The target is the Cupin 2 conserved barrel domain protein from Clostridium.

Target sequence, possibly one domain of the full protein: MQLVRISDHQVYSDDRFVKKDMINEEKALMFMLNLKPGQEIPPHTHGERGLIIYVVSGSGTLSVSNKTEKIAVGDAIYCSGNELFSMKNTSEGNLSCFASLTK

Starting nanobody, numbered sequentially along the chain: QVQLQESGGGLVQPGGSLRLSCAASGDISSLYNYGWYRQSPGKQRELVATINRDGGTGHVYSVKGRFTISRENAKNAWYLQMNSLKPEDTGVYYCHAFDEDYRTSWGQGTQVTVSS

In silico complex, binder last:
């Protein structure tokens, strides 16, 4: 069993968004995506791994295969590995998401 | 530091083809994602296609079926094959890459003009 505390991994930088690794197992990668206002994750895919996102705090905009959604605390999103994923903090506060890449 | 250099742009008639090339040099061992963006006149720079180190690809809807991104592992290079070109494909094309820490690098751009 591996226990992580999400609050220990909500780390931000002025230079760019922060991907903070938490658990790295063969079947599941678990990490935080932490974005200050205006920061963004460029569009890309994840191959054989599906992406799970849960919004821990804040809000922003998420895009999957040309479909764009506003997201806020408590939202959960699944993105298949062959879909284009991107995210932007379009709010005025910090955005923090739990993320997992699974296969 | 990573340096990216595009080649293969030019003027082509509608329905024609072009192949863009991007060559990477410098600290390239940690590159994870490779891509092509374009900027049409009066618009913001937008993704065209991307490919991961493991070979997974993504294309925006407007170019799907016409454009193909590919990567040549041994040469640190990736390509955009553009077929069935349309006037709306006109713009400056930039190669793009980011590493495992999401540090981004851009090329200087190459002009593609589709006109009769």
């Amino acid at each position: 069993m591996q226990l992580v505390r999400i609050s220990d991994h909500q780390v931000y930088s002025d230079d760019r968004f922060v991907k903070k690794d938490m658990i790295n197992e063969e079947k599941a990668l678990m990490f935080m995506l932490n974005l200050k206002p205006g920061q963004e994750i460029p569009p890309h895919t994840h191959g054989e791994r599906g992406l799970i996102i849960y919004v821990v705090s804040g809000s922003g905009t998420l895009s999957v295969s040309n479909k764009t959604e506003k997201i806020a605390v408590g939202d959960a999103i699944y993105c298949s590995g062959n879909e284009l994923f991107s995210m932007k903090n379009t709010s005025e506060g910090n955005l923090s998401c739990f993320a997992s890449l699974t296969k | 530091q990573v340096q990216l250099q595009e080649s293969g742009g030019g003027l082509v008639q509608p329905g024609g083809s072009l192949r863009l090339s991007c060559a990477a040099s410098g600290d390239i061992s940690s590159l994870y994602n490779y891509g092509w963006y374009r900027q049409s006149p009066g618009k913001q720079r937008e993704l065209v296609a991307t490919i991961n180190r493991d070979g997974g690809t993504g294309h925006v809807y407007s170019v799907k079926g016409r454009f193909t991104i590919s990567r040549e592992n041994a040469k640190n290079a990736w390509y955009l094959q553009m077929n069935s070109l349309k006037p709306e494909d006109t713009g400056v094309y930039y190669c793009h890459a980011f590493d495992e820490d999401y540090r981004t690098s851009w090329g200087q751009g190459t002009q593609v003009t589709v006109s009769s």

Every structure and outcome here is a computed prediction, and none comes from measurement.

## Design 1: Asn52→His/Gly58→Leu

In the binder's CDR2, Asn52 hydrogen bonds to target Thr45, including its backbone, while Gly58 grazes target Thr45 and Leu84. How does Asn52→His/Gly58→Leu fare against the starting design, our first incumbent?

Result: It is predicted to fare worse. No reliable pose emerges, and either edit could be responsible.

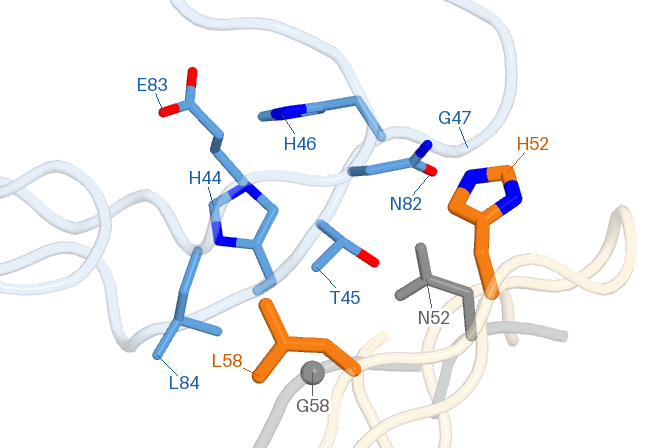
Asn52→His/Gly58→Leu near target Thr45 and Leu84, with old side chains gray, new ones orange and target residues blue. In every panel, a dashed line is a polar contact in that particular model; the text counts only contacts that most of the models share.

## Design 2: Asn33→Gly/Phe98→Arg

Asn33 in CDR1 brushes target Pro43 and His44, and Phe98 in CDR3 rests against target Pro42 and His44. Should we expect Asn33→Gly/Phe98→Arg to improve the binder?

Result: No, expect a large decline. The binder cannot be placed with confidence. A charged chain may suit those target rings poorly, though glycine could also loosen CDR1.

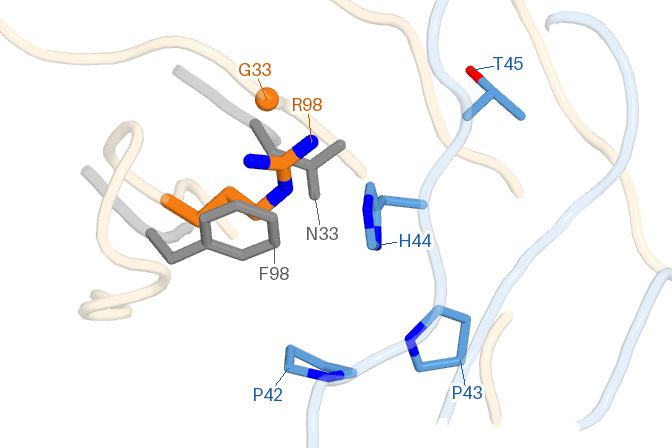
Asn33→Gly/Phe98→Arg beside target Pro42, Pro43 and His44.

## Design 3: Asn52→Glu

Asn52's amide, which bonds to target Thr45, can both donate and accept hydrogen bonds. Does Asn52→Glu damage the interface?

Result: Yes, predicted binding suffers, and the pose is uncertain. Glutamate is longer, charged and unable to donate through its side chain, so it probably cannot reproduce those bonds.

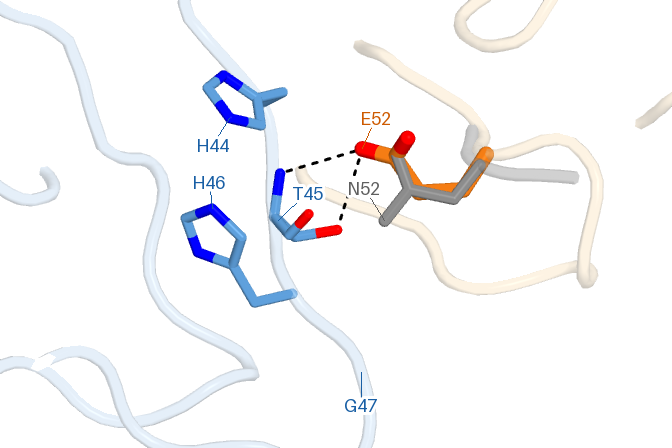
Asn52→Glu near target His44, Thr45 and His46.

## Design 4: Asn52→Tyr/Thr57→Gln

Asn52 bonds to target Thr45, while Thr57, also in CDR2, skims target Thr45 and Asn82. How does Asn52→Tyr/Thr57→Gln affect the favorability of binding?

Result: Computed favorability drops sharply, with no trustworthy pose. Tyrosine may be too bulky to stand in for the amide, but the glutamine's effect cannot be separated out.

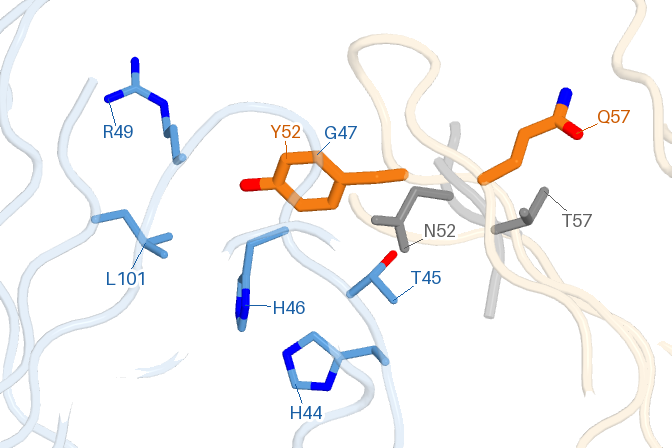
Asn52→Tyr/Thr57→Gln near target Thr45, His46 and Arg49.

## Design 5: Tyr102→Leu

Tyr102 in CDR3 nestles among target Phe17, Lys19, Ile41 and His44. Does Tyr102→Leu make the binder less sticky?

Result: Yes, it is modelled as less sticky. Leucine keeps target Phe17 and Lys19 but loses Ile41 and His44. Spanning this patch seems to take a broad ring.

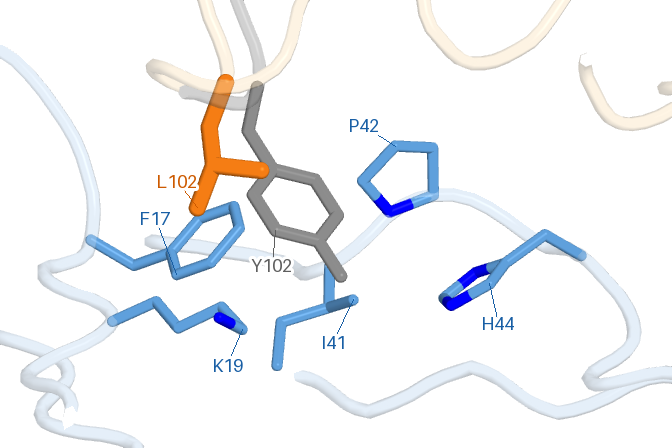
Tyr102→Leu among target Phe17, Lys19, Ile41 and His44.

## Design 6: Asp101→Asn

Asp101 in CDR3 makes only glancing contact with target Arg16. Is the Asp101→Asn variant a stronger binder?

Result: No, it is predicted to bind about as well, and the incumbent stays. Asparagine touches target Arg16 just as lightly, suggesting that the negative charge contributes little.

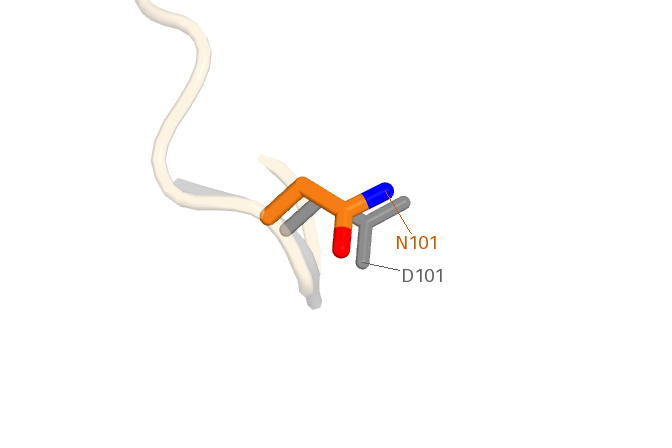
Asp101→Asn, with no target residue close enough to be drawn.

## Design 7: Asp101→Ser/Tyr102→Trp

Asp101 grazes target Arg16, and Tyr102 lies against target Phe17, Lys19, Ile41 and His44. How does Asp101→Ser/Tyr102→Trp compare with the incumbent?

Result: It is predicted to fare better and becomes the incumbent. Ser101 makes a backbone hydrogen bond to target Arg16, while Trp102 keeps the tyrosine's partners and adds target Pro42. The larger ring plausibly covers the patch more fully, although either edit could supply the gain.

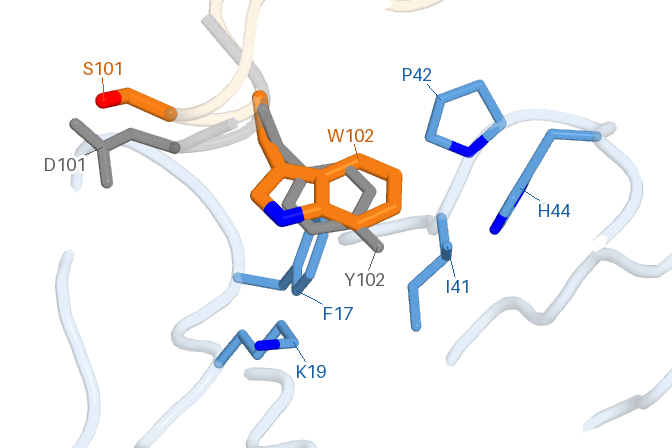
Asp101→Ser/Tyr102→Trp with target Phe17, Lys19, Ile41, Pro42 and His44.

## Design 8: Gly58→Lys

Gly58, which has no side chain, lies at the fringe of target Thr45 and Leu84. Should we expect Gly58→Lys to bring an improvement?

Result: No, expect a steep decline. Lys58 hydrogen bonds to the backbone of target Asn82, but the pose shifts. Binder Asn33 settles against target His44, and Trp102 trades target Pro42 for Phe31 and Leu33. Binder Asn52 loses its bond to the target's Thr45 backbone. Accommodating lysine apparently costs more than the new contacts return.

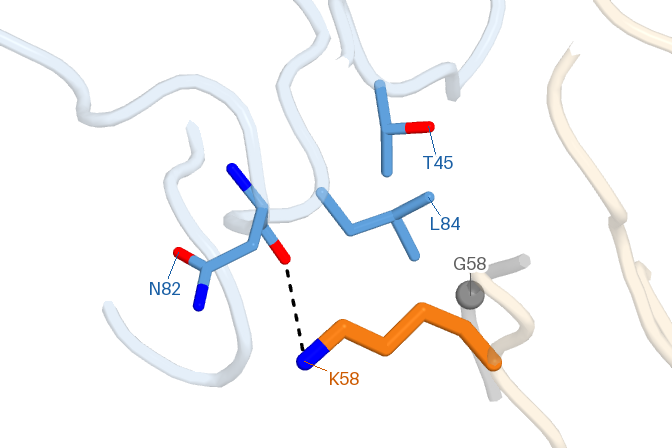
Gly58→Lys near target Thr45, Asn82 and Leu84.

## Design 9: Asn52→Asp/Arg103→Leu

Asn52 bonds to target Thr45, and Arg103 in CDR3 sits near the similarly charged target Arg16. Does Asn52→Asp/Arg103→Leu harm the interface?

Result: Yes, predicted binding suffers badly, and no dependable pose is found. Aspartate matches asparagine's size but lacks its donor group, which may matter. The leucine could share the blame, despite removing a possible repulsion.

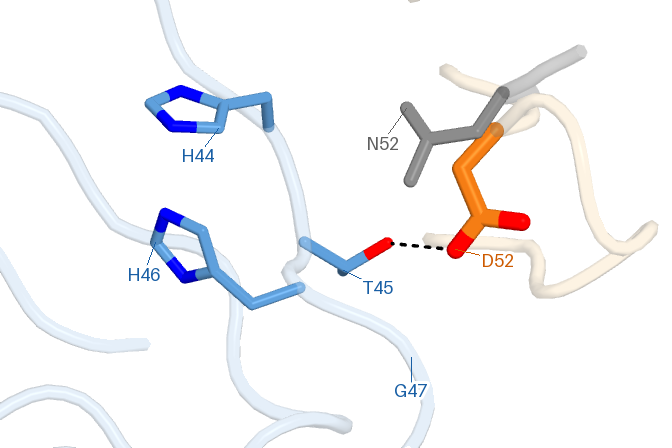
Asn52→Asp near target His44, Thr45 and His46.

## Design 10: Thr57→Phe/Phe98→Thr

Thr57 brushes target Thr45, while Phe98 leans on target Pro42 and His44. What does Thr57→Phe/Phe98→Thr do to the favorability of binding?

Result: It falls a long way in the prediction, leaving the pose unresolved. Threonine may be too small to replace the ring at 98, or phenylalanine may crowd CDR2.

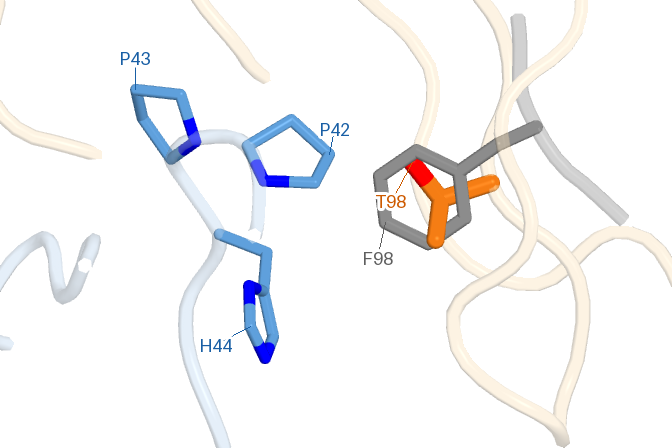
Phe98→Thr beside target Pro42, Pro43 and His44.

## Design 11: Thr50→Phe

Thr50 in CDR2 lightly touches target Pro43, His44 and Leu84. With Thr50→Phe, does the binder become less sticky?

Result: Yes, it is expected to be far less sticky. No convincing pose appears, perhaps because the gap here is too narrow for a ring.

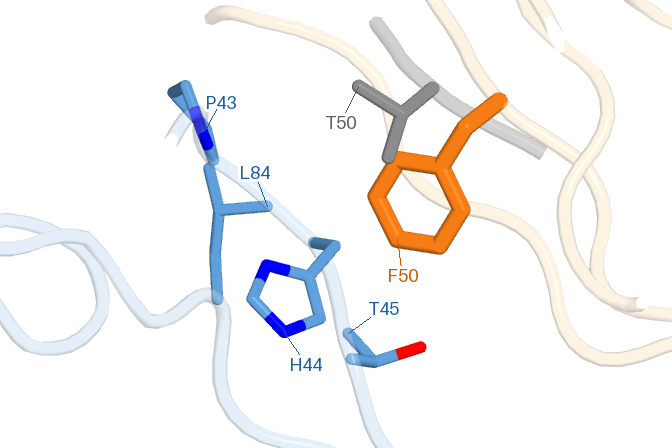
Thr50→Phe near target Pro43, His44 and Leu84.

## Design 12: Thr104→Arg

Thr104 in CDR3 has no lasting contact with the target. Is the Thr104→Arg variant a stronger binder?

Result: Yes, it is predicted to be stronger and becomes the incumbent. Arg104 forms a salt bridge with target Glu40 and lies against Pro42. Its length probably lets it cover the proline while bringing a positive charge to the acid.

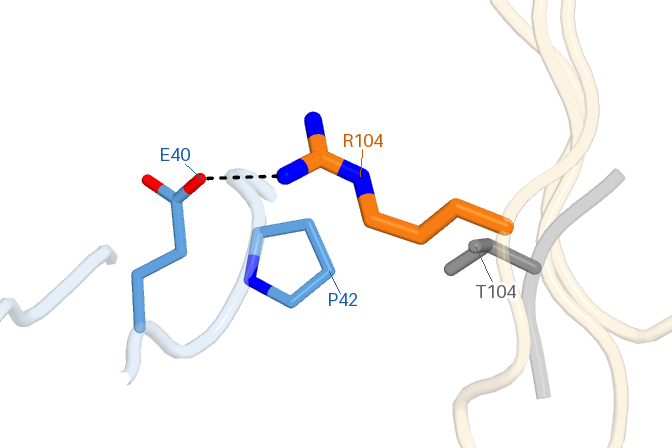
Thr104→Arg with target Glu40 and Pro42.

## Design 13: Gly56→Asp/Gly58→Ser

Both CDR2 glycines skim target Thr45, and Gly58 also grazes target Leu84. How does Gly56→Asp/Gly58→Ser fare against the incumbent?

Result: It is predicted to fare worse. Asp56 brushes target Thr45 and Gly47, and Ser58 rests on target Leu84, but binder Asn52 loses its hydrogen bonds to Thr45. One or both glycines may allow the loop shape that positions Asn52.

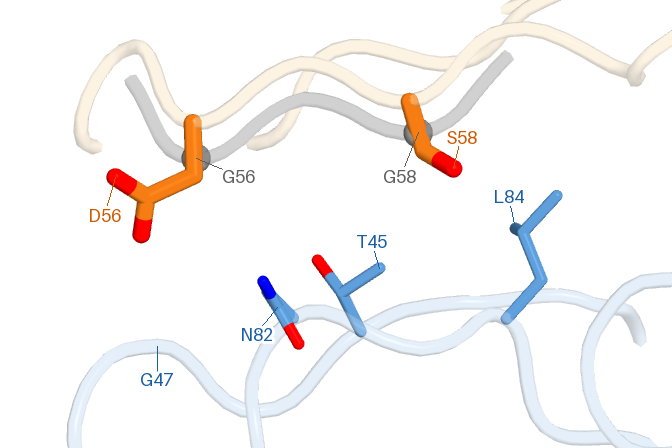
Gly56→Asp/Gly58→Ser near target Thr45, Gly47 and Leu84.

## Design 14: Arg103→Lys/Arg104→Leu

Arg103 is close to target Arg16, and Arg104 engages target Glu40 and Pro42. If we introduce Arg103→Lys/Arg104→Leu, should the binder improve?

Result: No, expect a large decline. Lys103 just grazes target Arg16, and Leu104 keeps target Pro42 without the salt bridge. Binder Trp102 loses Pro42. Binder Asn33 and Asp54 gain hydrogen bonds to the target backbone at Thr45 and Glu48 respectively, though Asp54 also nears Glu48's like charge. The missing bridge is a plausible cause, but it is not isolated here.

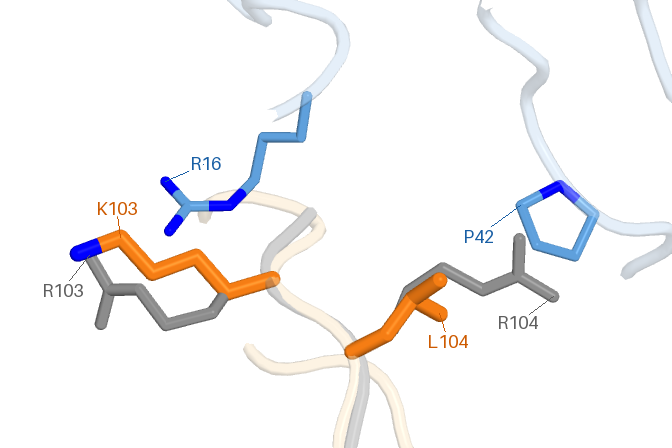
Arg103→Lys/Arg104→Leu near target Arg16 and Pro42, with the old binder laid onto the new pose.

## Design 15: Asn33→Tyr

Asn33 makes slight contact with target Pro43 and His44. Does Asn33→Tyr damage the interface?

Result: Yes, modelled binding suffers greatly. Tyr33 presses against target His44, but binder Phe98 loses that same partner. Binder Asn52 also drops a bond to target Thr45, and Trp102 leaves target Ile41. The added ring seems to displace more useful contacts.

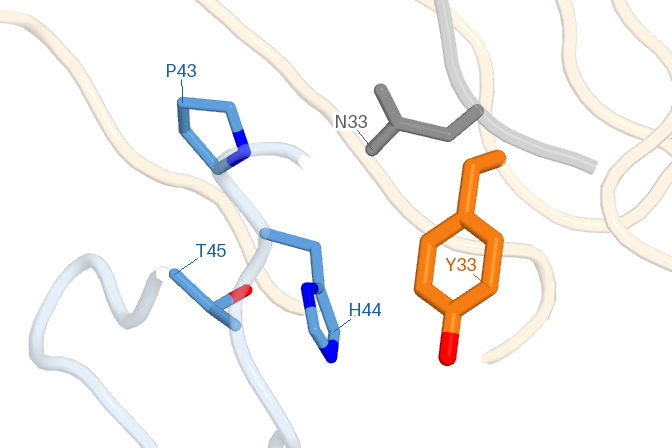
Asn33→Tyr beside target Pro43, His44 and Thr45.

## Design 16: Phe98→Ile

Phe98's ring spans target Pro42 and His44. How is the favorability of binding affected by Phe98→Ile?

Result: It is computed to go down. Isoleucine retains target Pro42 but not His44, suggesting that hydrophobicity alone cannot replace the ring's reach and flat face.

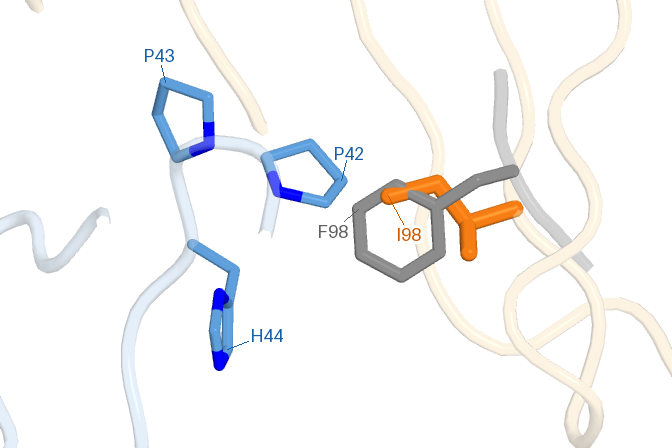
Phe98→Ile beside target Pro42, Pro43 and His44.

## Design 17: Thr50→Asp

Thr50 sits just within reach of target Pro43, His44 and Leu84. Does Thr50→Asp leave the binder less sticky?

Result: Yes, far less sticky in the prediction. Asp50 lies against target Thr45 and hydrogen bonds to it, backbone included, but the pose moves. Binder Asn52 loses a bond to Thr45, while Phe98 and Trp102 lose target His44 and Ile41 respectively. The acid may compete for Thr45 and pull the binder out of position.

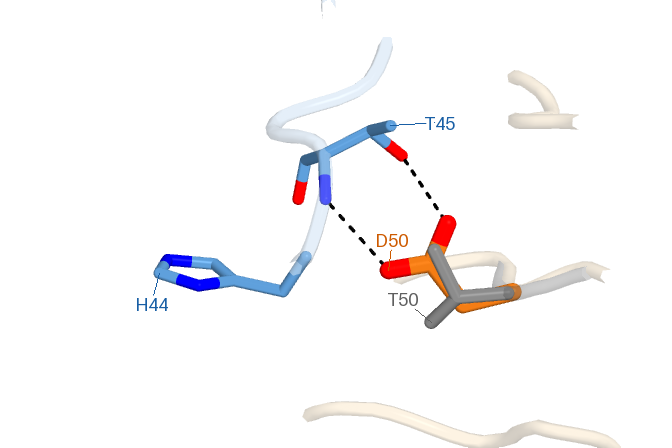
Thr50→Asp near target His44 and Thr45, with the old binder laid onto the new pose.

## Design 18: Gly58→Glu/Arg104→Lys

Gly58 skims target Thr45 and Leu84, while Arg104 pairs with target Glu40 and covers Pro42. Does Gly58→Glu/Arg104→Lys give a stronger binder?

Result: No, it is predicted to be much weaker, with no credible pose. Lysine preserves the charge at 104, and earlier replacements of Gly58 also accompanied declines, so suspicion leans toward the glutamate without settling the matter.

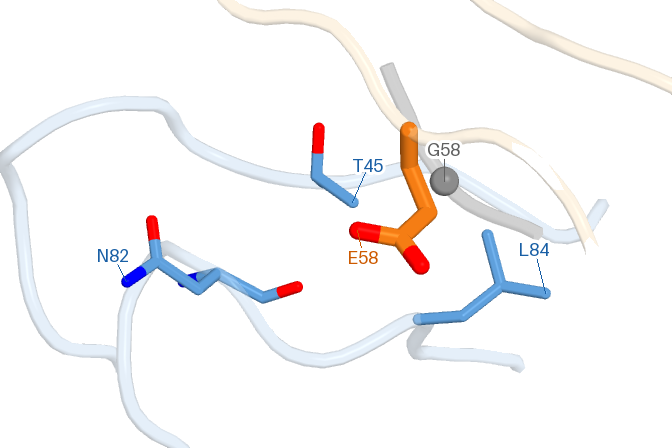
Gly58→Glu near target Thr45, Asn82 and Leu84.

## Design 19: Arg104→Glu

Arg104 holds a salt bridge to target Glu40 and rests on Pro42. How does Arg104→Glu fare against the incumbent?

Result: It is predicted to fare far worse. Glu104 still meets target Pro42, but the bridge is gone and the pose shifts. Binder Tyr32 picks up target His46, and Asn33 gains target His44 and a bond to the Thr45 backbone. Meanwhile, binder Asn52 loses a bond to Thr45 and Trp102 loses Pro42. Reversing the charge probably turns attraction to Glu40 into repulsion.

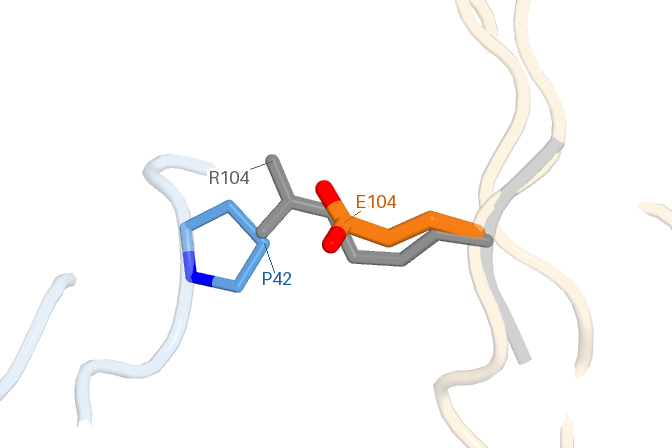
Arg104→Glu beside target Pro42, with the old binder laid onto the new pose.

## What this target wants

The best design overall is Design 12, carrying Asp101→Ser/Tyr102→Trp/Thr104→Arg. It is predicted to bind far better than the starting nanobody, with a confidently modelled interface.

Final sequence: QVQLQESGGGLVQPGGSLRLSCAASGDISSLYNYGWYRQSPGKQRELVATINRDGGTGHVYSVKGRFTISRENAKNAWYLQMNSLKPEDTGVYYCHAFDESWRRSWGQGTQVTVSS

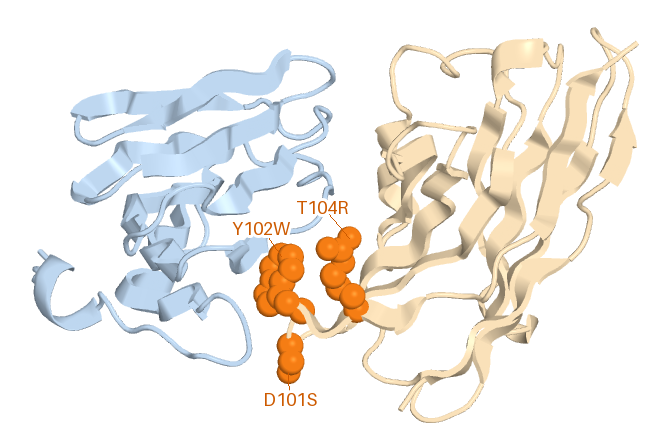
The final complex, with the target pale blue, the binder pale orange and side chains that differ from the start as orange spheres.

In CDR3, the predictions favor broad aromatic rings and a well-placed positive charge. Phe98 covers the target's loop residues Pro42 and His44, while Trp102 spans target Phe17, Lys19, Ile41, Pro42 and His44. Smaller aliphatic replacements lose coverage at both positions. Arg104 reaches Glu40 on a target strand. Ser101 adds a backbone bond to target Arg16, though its benefit is not separated from the tryptophan's.

Elsewhere, the predictions favor keeping Asn52, whose short amide bonds to target Thr45, and leaving modest side chains at binder positions 33 and 50 and glycine at 58. Framework Leu47 rests on target Pro43 and Leu84 but is never varied. Binder Arg103 stays near target Arg16 despite their like charges, and no design changes it alone.

The edits to avoid are rings at 33 or 50, acids at 50, 52 or 104, and a long side chain at 58. Against this target, a new contact tends not to pay in the predictions when it disturbs Asn52 or the CDR3 rings.